Designing a helical minibinder for a ribosomal subunit interface protein

Acidic side chains, exposed backbone and small nonpolar patches sit close together at this site on the ribosomal subunit interface protein from Candidatus Kaiserbacteria. Polar groups give up water when a partner covers them, so a binder has to repay that cost while fitting the greasy spots in between. Ours is an 82-residue minibinder with three helices, the second and third of which face the target. All structures and binding effects here are predicted by computation, and none is measured.

The target sequence is MSLPMINFKITNTEISDQLKDIAENKLSTLEKFIGDAPAICDLEFERITNHHQSGEIHRAEVNLEINGKLYRAEATADSFEKAIDDVRAELYNELQSQQGKKETLMKRGARKVKEMMRFGR

The starting binder is MSLIEKKLKEIDEALEIIEEALKKVKNKKHARRIRRYFKTVKFLKKRVENMIKDGDDEDEILDTAQKALNQYRQFKRKFLKQ

Predicted starting complex, target first:
Amino acid sequence: MSLPMINFKITNTEISDQLKDIAENKLSTLEKFIGDAPAICDLEFERITNHHQSGEIHRAEVNLEINGKLYRAEATADSFEKAIDDVRAELYNELQSQQGKKETLMKRGARKVKEMMRFGR
Amino acid sequence: MSLIEKKLKEIDEALEIIEEALKKVKNKKHARRIRRYFKTVKFLKKRVENMIKDGDDEDEILDTAQKALNQYRQFKRKFLKQ
């Protein structure tokens, strides 16, 4: 596996080594978007004890930073395995979408609008 | 010596070791993987230095430095057998 080491943060629960291995295997599908760029992967597992949310109390959150750009996803499910798979799928779709946008922008060559800088007005 | 300074020294030592491994590696696939470790640790060191300059919270600085050292630990496990 060549995904950068996942930094685990565990909140209000205990996580087995087996689950950590499963998470690493699931997230390894994102490696193709990283290449040899600097990358930092933070994964939080949290058990939510909220009296209105029985059944789906297992939250996973990934913060994946590739070459300084942050991609974040979170999901809550009836197991941590399900939650991390949902997060993986969301990140995969987002990363794949960004790859397509880059290619389109380069083909046009004229795009120069930066929405972030105009947000404060 | 402060704890942040100790971790920065450890990061510098890690960078030296990774760089030496990169110079010696012959397998091109391994070389690309080792280079990513080097780039990532270096990137995190720069972030730590910027956080210190910006006066960020000490615990956040230490967490960032520890992420660099965790990368080095994984590198050692994969490429420097024991």
């Amino acid at each position: 596996m060549s995904l950068p080491m996942i930094n685990f943060k565990i909140t209000n629960t205990e996580i087995s080594d087996q689950l950590k291995d499963i998470a690493e295997n699931k997230l390894s599908t994102l490696e193709k978007f990283i290449g040899d760029a600097p990358a930092i992967c933070d994964l939080e597992f949290e058990r939510i004890t909220n009296h209105h949310q029985s059944g789906e109390i297992h939250r996973a959150e990934v913060n994946l930073e590739i070459n300084g750009k942050l991609y974040r996803a979170e999901a809550t499910a009836d197991s941590f395995e399900k939650a991390i798979d949902d997060v993986r799928a969301e990140l995969y779709n987002e990363l794949q979408s960004q790859q397509g946008k880059k290619e389109t922008l380069m083909k046009r060559g004229a795009r120069k609008v930066k929405e972030m800088m105009r947000f404060g007005r | 010596m402060s704890l942040i300074e100790k971790k920065l020294k450890e990061i510098d030592e890690a960078l030296e070791i990774i760089e030496e491994a990169l110079k010696k590696v012959k397998n091109k696939k391994h070389a690309r993987r080792i280079r990513r470790y080097f780039k990532t640790v270096k990137f995190l060191k720069k972030r730590v230095e910027n956080m210190i300059k910006d006066g960020d919270d000490e615990d956040e600085i230490l967490d960032t430095a520890q992420k660099a050292l965790n990368q080095y630990r994984q590198f050692k496990r994969k490429f420097l057998k024991q």

Each round makes one or more substitutions in the running best, which at first is the starting binder.

1. Is K6A, which shortens a helix 1 lysine with no lasting target contact, neutral for binding? Yes, it is predicted to be. Ala6 makes no contact either, as expected away from the interface, and the starting binder stays.

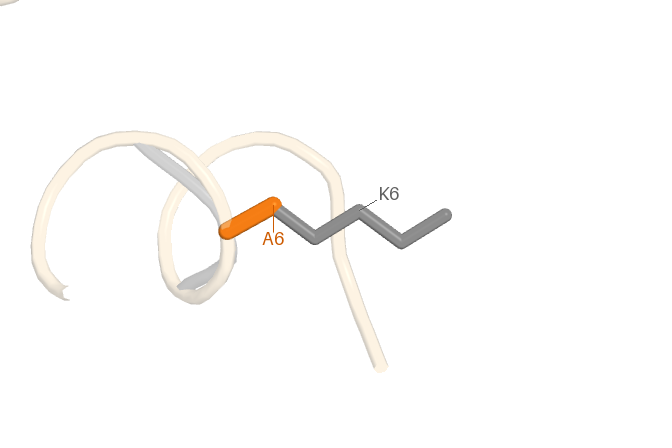
K6A with the old binder laid onto the new pose, the old side chain gray and the new one orange; target residues, blue in these close-ups, are too distant to appear. Each close-up shows one of several predicted models, with close polar atoms joined by dashes; a bond that most other predictions lack is treated as absent in the text.

2. Are R32M, F43L and Q71T together a gain, a loss or neutral? In helix 2, Arg32 grazes the target's Asp36 and Phe43 lies against its Pro38, Ile40 and Gly68, while Gln71 in helix 3 brushes its Pro4 and Met5. The prediction is a gain, and all three carry forward. Met32 settles against the target's Gly35 and Asp36, Leu43 keeps only Pro38, and Thr71 just reaches Met5. Methionine's flexible, nonpolar chain may suit that loop, but no single substitution can take the credit.

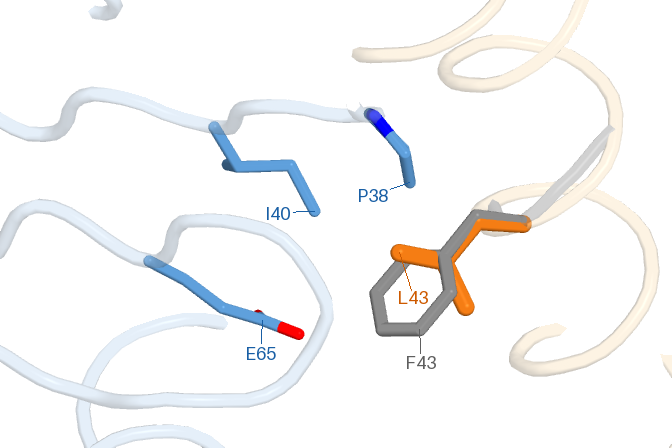
F43L with the old binder laid onto the new pose, near the target's Pro38, Ile40 and Glu65.

3. Arg35 in helix 2 forms a salt bridge with the target's Asp36, so does R35H improve on the running best? No, it is a predicted step backward, and Arg35 stays. His35 hardly reaches Asp36. The binder's Lys39 gains a hydrogen bond to that residue's backbone, while its Arg36 loses touch with the target's Pro4. Histidine is shorter and mostly uncharged, which probably makes it a poor partner for this carboxylate.

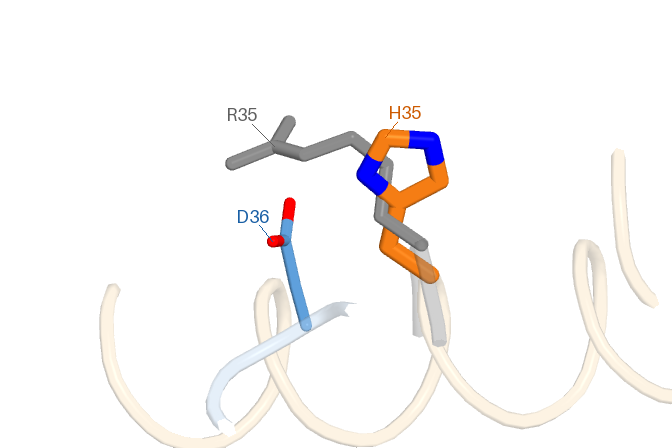
R35H beside the target's Asp36.

4. How does K78V, at a helix 3 lysine that skims the target's Ser2, alter recognition? Modelled recognition improves, and Val78 joins the running best. It makes only light contact with the target's Met1. A small nonpolar group may sit more comfortably than a positive charge near the target's amino terminus, though so faint a contact explains little.

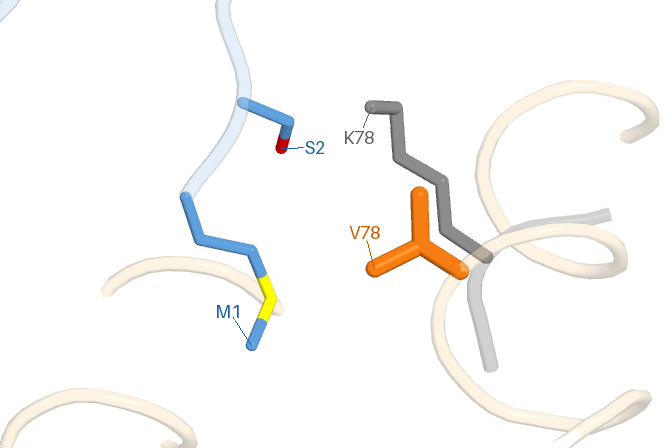
K78V near the target's Met1 and Ser2.

5. Lys67 in helix 3 rests against the target's Asn7 and pairs with its Asp42. Is K67F a neutral change? No, it is predicted to be severely detrimental, and Lys67 stays. The variant cannot be placed on the target with any certainty. The likely cause is that a bulky, uncharged ring replaces the partner of an acidic side chain.

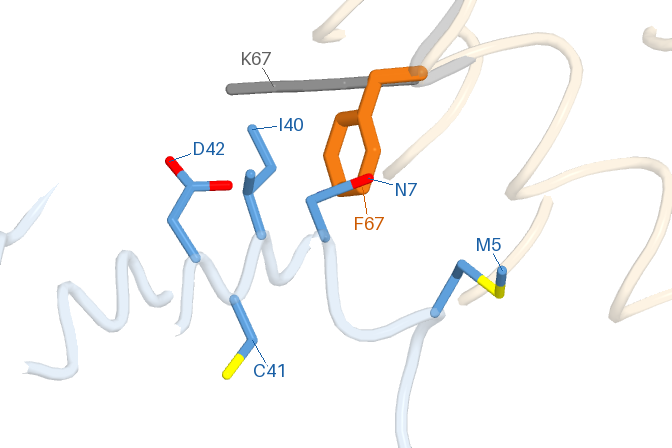
K67F laid onto the earlier design's pose, with the target's Met5, Asn7, Ile40, Cys41 and Asp42.

6. Does F79I, at a helix 3 phenylalanine with no stable target contact, count as a gain, a loss or neutral? It computes as neutral and is not kept. Ile79 also stays clear of the target, so the ring seems to add little to binding.

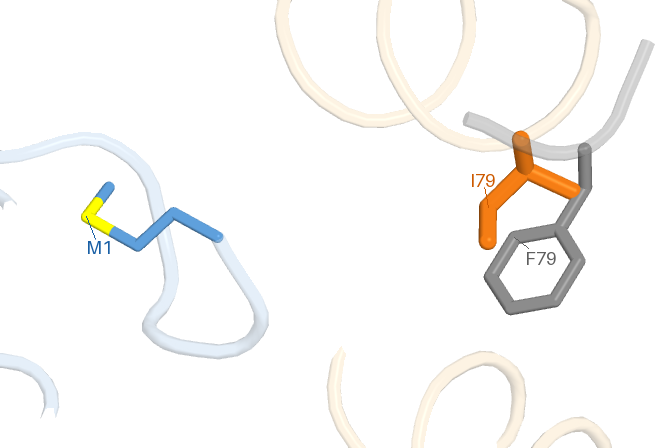
F79I near the target's Met1.

7. Is R33K an improvement, given that Arg33 in helix 2 makes a salt bridge with the target's Glu31? No, it is predicted to be on par, so Arg33 remains. Lys33 preserves the bridge and also touches the target's Met1. Elsewhere, the binder's Gln74 picks up the target's Pro4, and its Arg36 drops a hydrogen bond to the backbone of Ser2. Either positive side chain apparently serves.

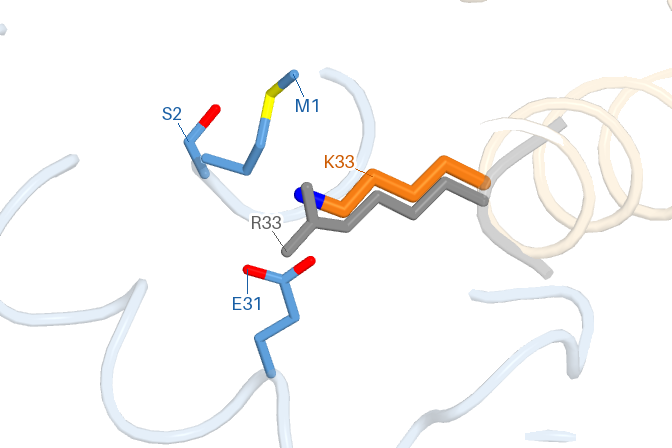
R33K with the target's Met1, Ser2 and Glu31.

8. What does F79S, which makes that same non-contacting phenylalanine small and polar, do to recognition? Predicted recognition is about the same, and Phe79 stays. Ser79 makes no lasting contact. The binder's Arg77 gains a salt bridge to the target's Glu24, while its Gln74 loses a hydrogen bond to the backbone of Met5. Position 79 looks tolerant of both size and polarity.

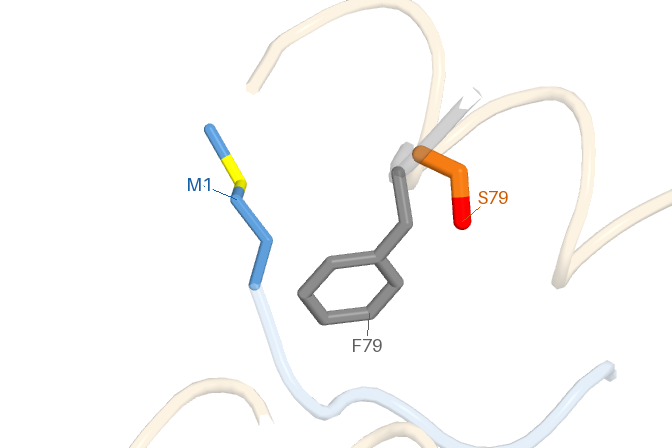
F79S near the target's Met1.

9. Lys23 in helix 1 has no regular partner on the target. Is K23S neutral? Yes, according to the model, and it is not adopted. Ser23 has no partner either, and a new contact between the binder's Lys39 and the target's Asp36 brings no clear benefit.

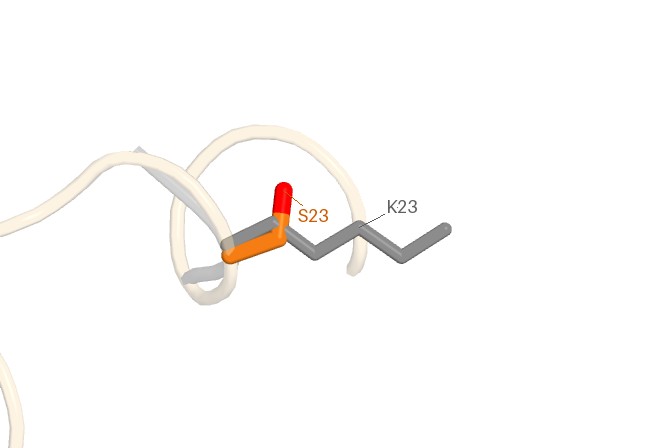
K23S with the old binder laid onto the new pose and no target residue close enough to draw.

10. Do I4V and K46S add up to a gain, a loss or neither, when Ile4 in helix 1 and Lys46 in helix 2 both lie off the target? Neither is predicted, and the running best stands. The smaller replacements also stay out of contact, although the binder's Arg36 adds a hydrogen bond to the target's Ser2.

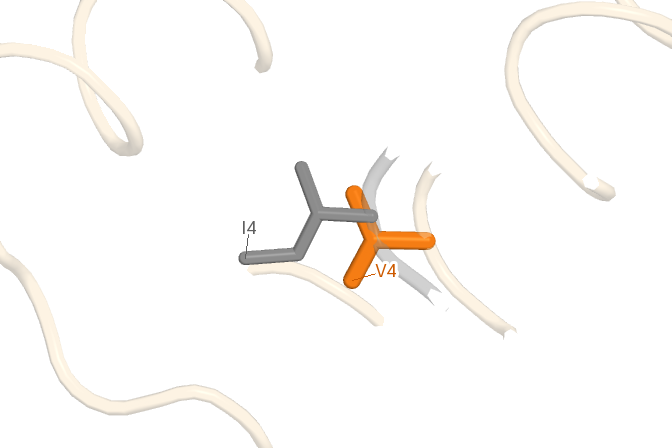
I4V, with no target residue close enough to draw.

11. Can I11M and K76R improve on the running best, when neither Ile11 in helix 1 nor Lys76 in helix 3 holds a target contact? Yes, the pair is a predicted improvement, and both carry forward. Met11 and Arg76 do not engage the target either, so contacts cannot explain the result. An effect on the binder's own helices is possible, as methionine favors a helix more than isoleucine does, but neither substitution is tested alone.

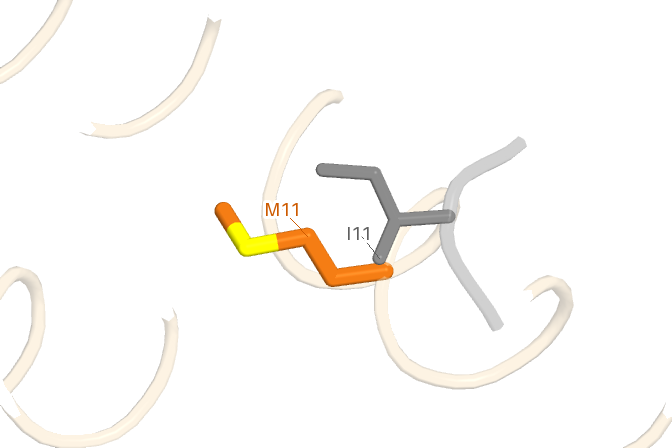
I11M, with no target residue within drawing range.

12. How does R47Q affect recognition, given the salt bridge from Arg47 in helix 2 to the target's Glu65? Computed recognition worsens sharply, and Arg47 stays. No reliable binding arrangement emerges. Glutamine can still form hydrogen bonds, but it is shorter and uncharged, which suggests that Glu65 needs a long, positive partner.

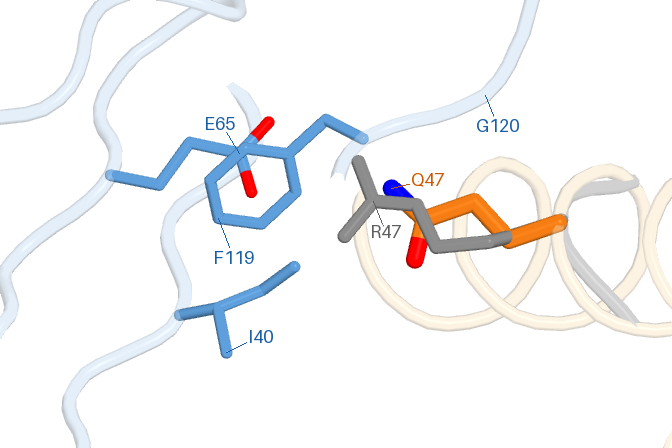
R47Q laid onto the earlier design's pose, with the target's Ile40, Glu65, Phe119 and Gly120.

13. Tyr37 in helix 2 makes glancing contact with the target's Leu3. Is Y37A a neutral change? No, it is predicted to be beneficial, and Ala37 enters the running best. It has no lasting target contact, and the binder's Arg36 loses touch with the target's Ile34. Lost contacts do not account for a gain, but alanine may steady the helix or spare the interface an awkward ring.

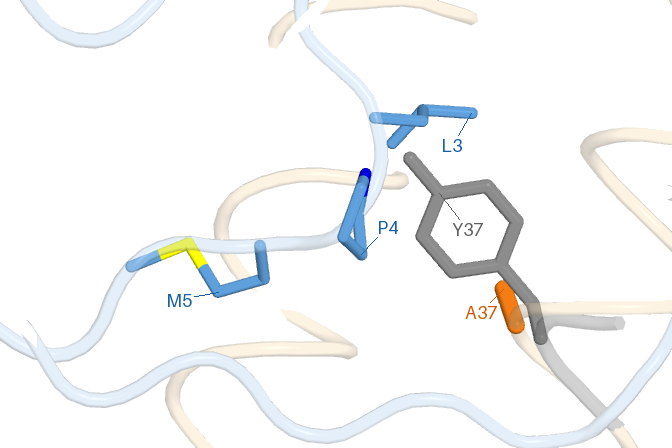
Y37A near the target's Leu3, Pro4 and Met5.

14. Are M1S, I17Q and D56A a gain, a loss or neutral? The binder's Met1 at its tip, Ile17 in helix 1 and Asp56 in a loop all lack stable target contacts. The set is neutral in the prediction and is left behind. None of the replacements engages the target, which fits that result.

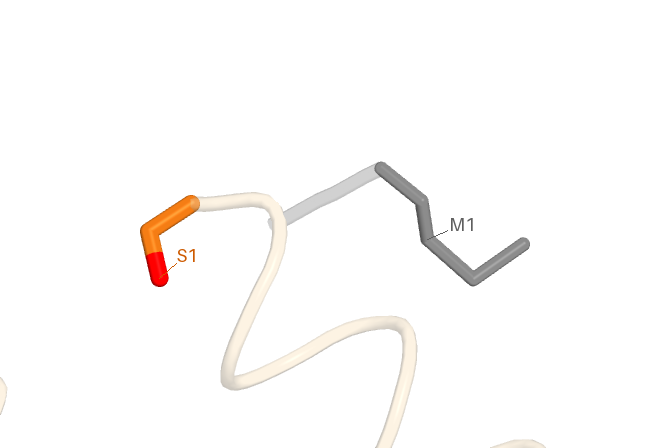
M1S with the old binder laid onto the new pose and no target residue near enough to show.

15. Do R36F and R47F improve on the running best? In helix 2, Arg36 bridges to the target's Glu31, leans on its Asp36 and hydrogen bonds to the backbone of its Gly35, while Arg47 pairs with its Glu65. No, this is a large predicted step backward, and both arginines stay. The model finds no convincing way to seat the variant, probably because phenylalanine can supply neither salt bridge. Since losing Arg47 alone has a similar effect in round 12, the share due to R36F is unknown.

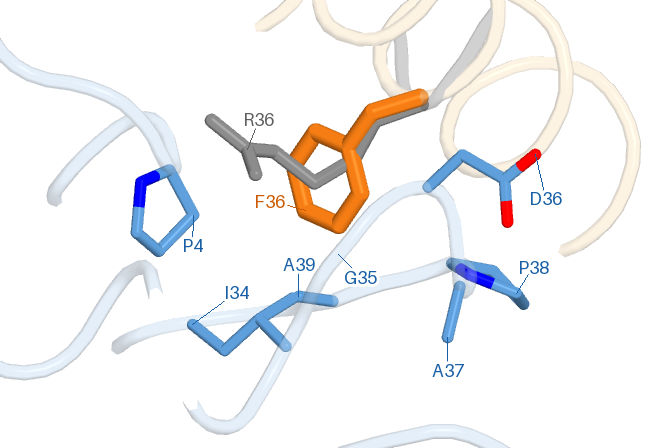
R36F laid onto the earlier design's pose, with the target's Pro4 and its stretch from Ile34 to Ala39.

16. How do M32H, R33Y and K39Y, all in helix 2, alter recognition? Met32 covers the target's Glu31, Gly35 and Asp36, Arg33 pairs with Glu31, and Lys39 pairs with Asp36 while touching Pro38. Predicted recognition is far worse, and none is kept. His32 hydrogen bonds to Asp36 and the backbone of Gly35, Tyr33 hydrogen bonds to Glu31 and touches the target's Met1, and Tyr39 retains only Pro38. The binder's Arg36 trades its nonpolar contact with Glu31 for one with Ile34. The new hydrogen bonds seem unable to replace two salt bridges, though the blame cannot be divided.

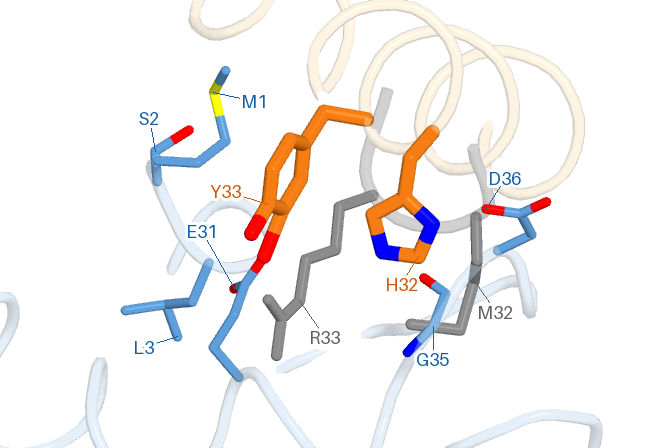
M32H and R33Y with the target's Met1, Ser2, Leu3, Glu31, Gly35 and Asp36.

The best design overall comes from round 13 and carries I11M, R32M, Y37A, F43L, Q71T, K76R and K78V. It is predicted to bind far better than the start, with a confidently modelled interface.

Its sequence is MSLIEKKLKEMDEALEIIEEALKKVKNKKHAMRIRRAFKTVKLLKKRVENMIKDGDDEDEILDTAQKALNTYRQFRRVFLKQ

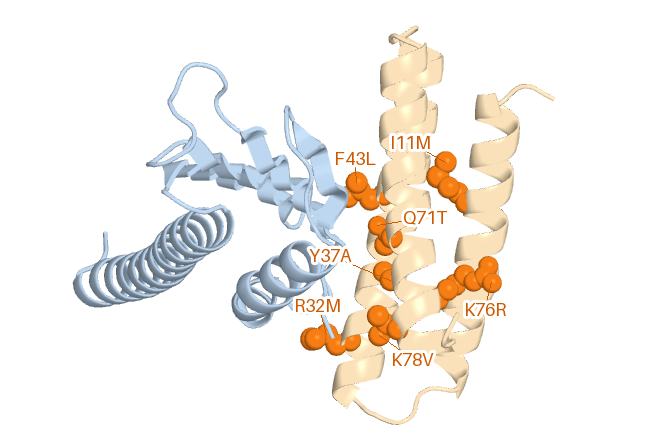
The final complex, with the target pale blue, the binder pale orange and side chains that differ from the start as orange spheres.

For this target, the predictions favor long, positive side chains facing its acidic ones. The strongest evidence is for the binder's Arg47 opposite Glu65 and Lys67 opposite Asp42, followed by Arg35 opposite Asp36. Position 33 accepts arginine or lysine against Glu31. The binder's Arg36, Lys39 and Arg77 add bridges to Glu31, Asp36 and Glu24, respectively, though none is tested alone.

Around those charges, the favored design uses modest nonpolar side chains: Met32 on the target's Gly35 and Asp36, Leu43 on its Pro38, Leu44 on its Ile40 and Val78 by its Met1, with a small alanine at binder position 37. The binder's Thr40, Asn70 and Gln74 supply hydrogen bonds to the target's Ala39, Asn7 and Met5. Above all, the predictions argue against trading a salt-bridging residue for an aromatic or uncharged one, even when the replacement can form hydrogen bonds.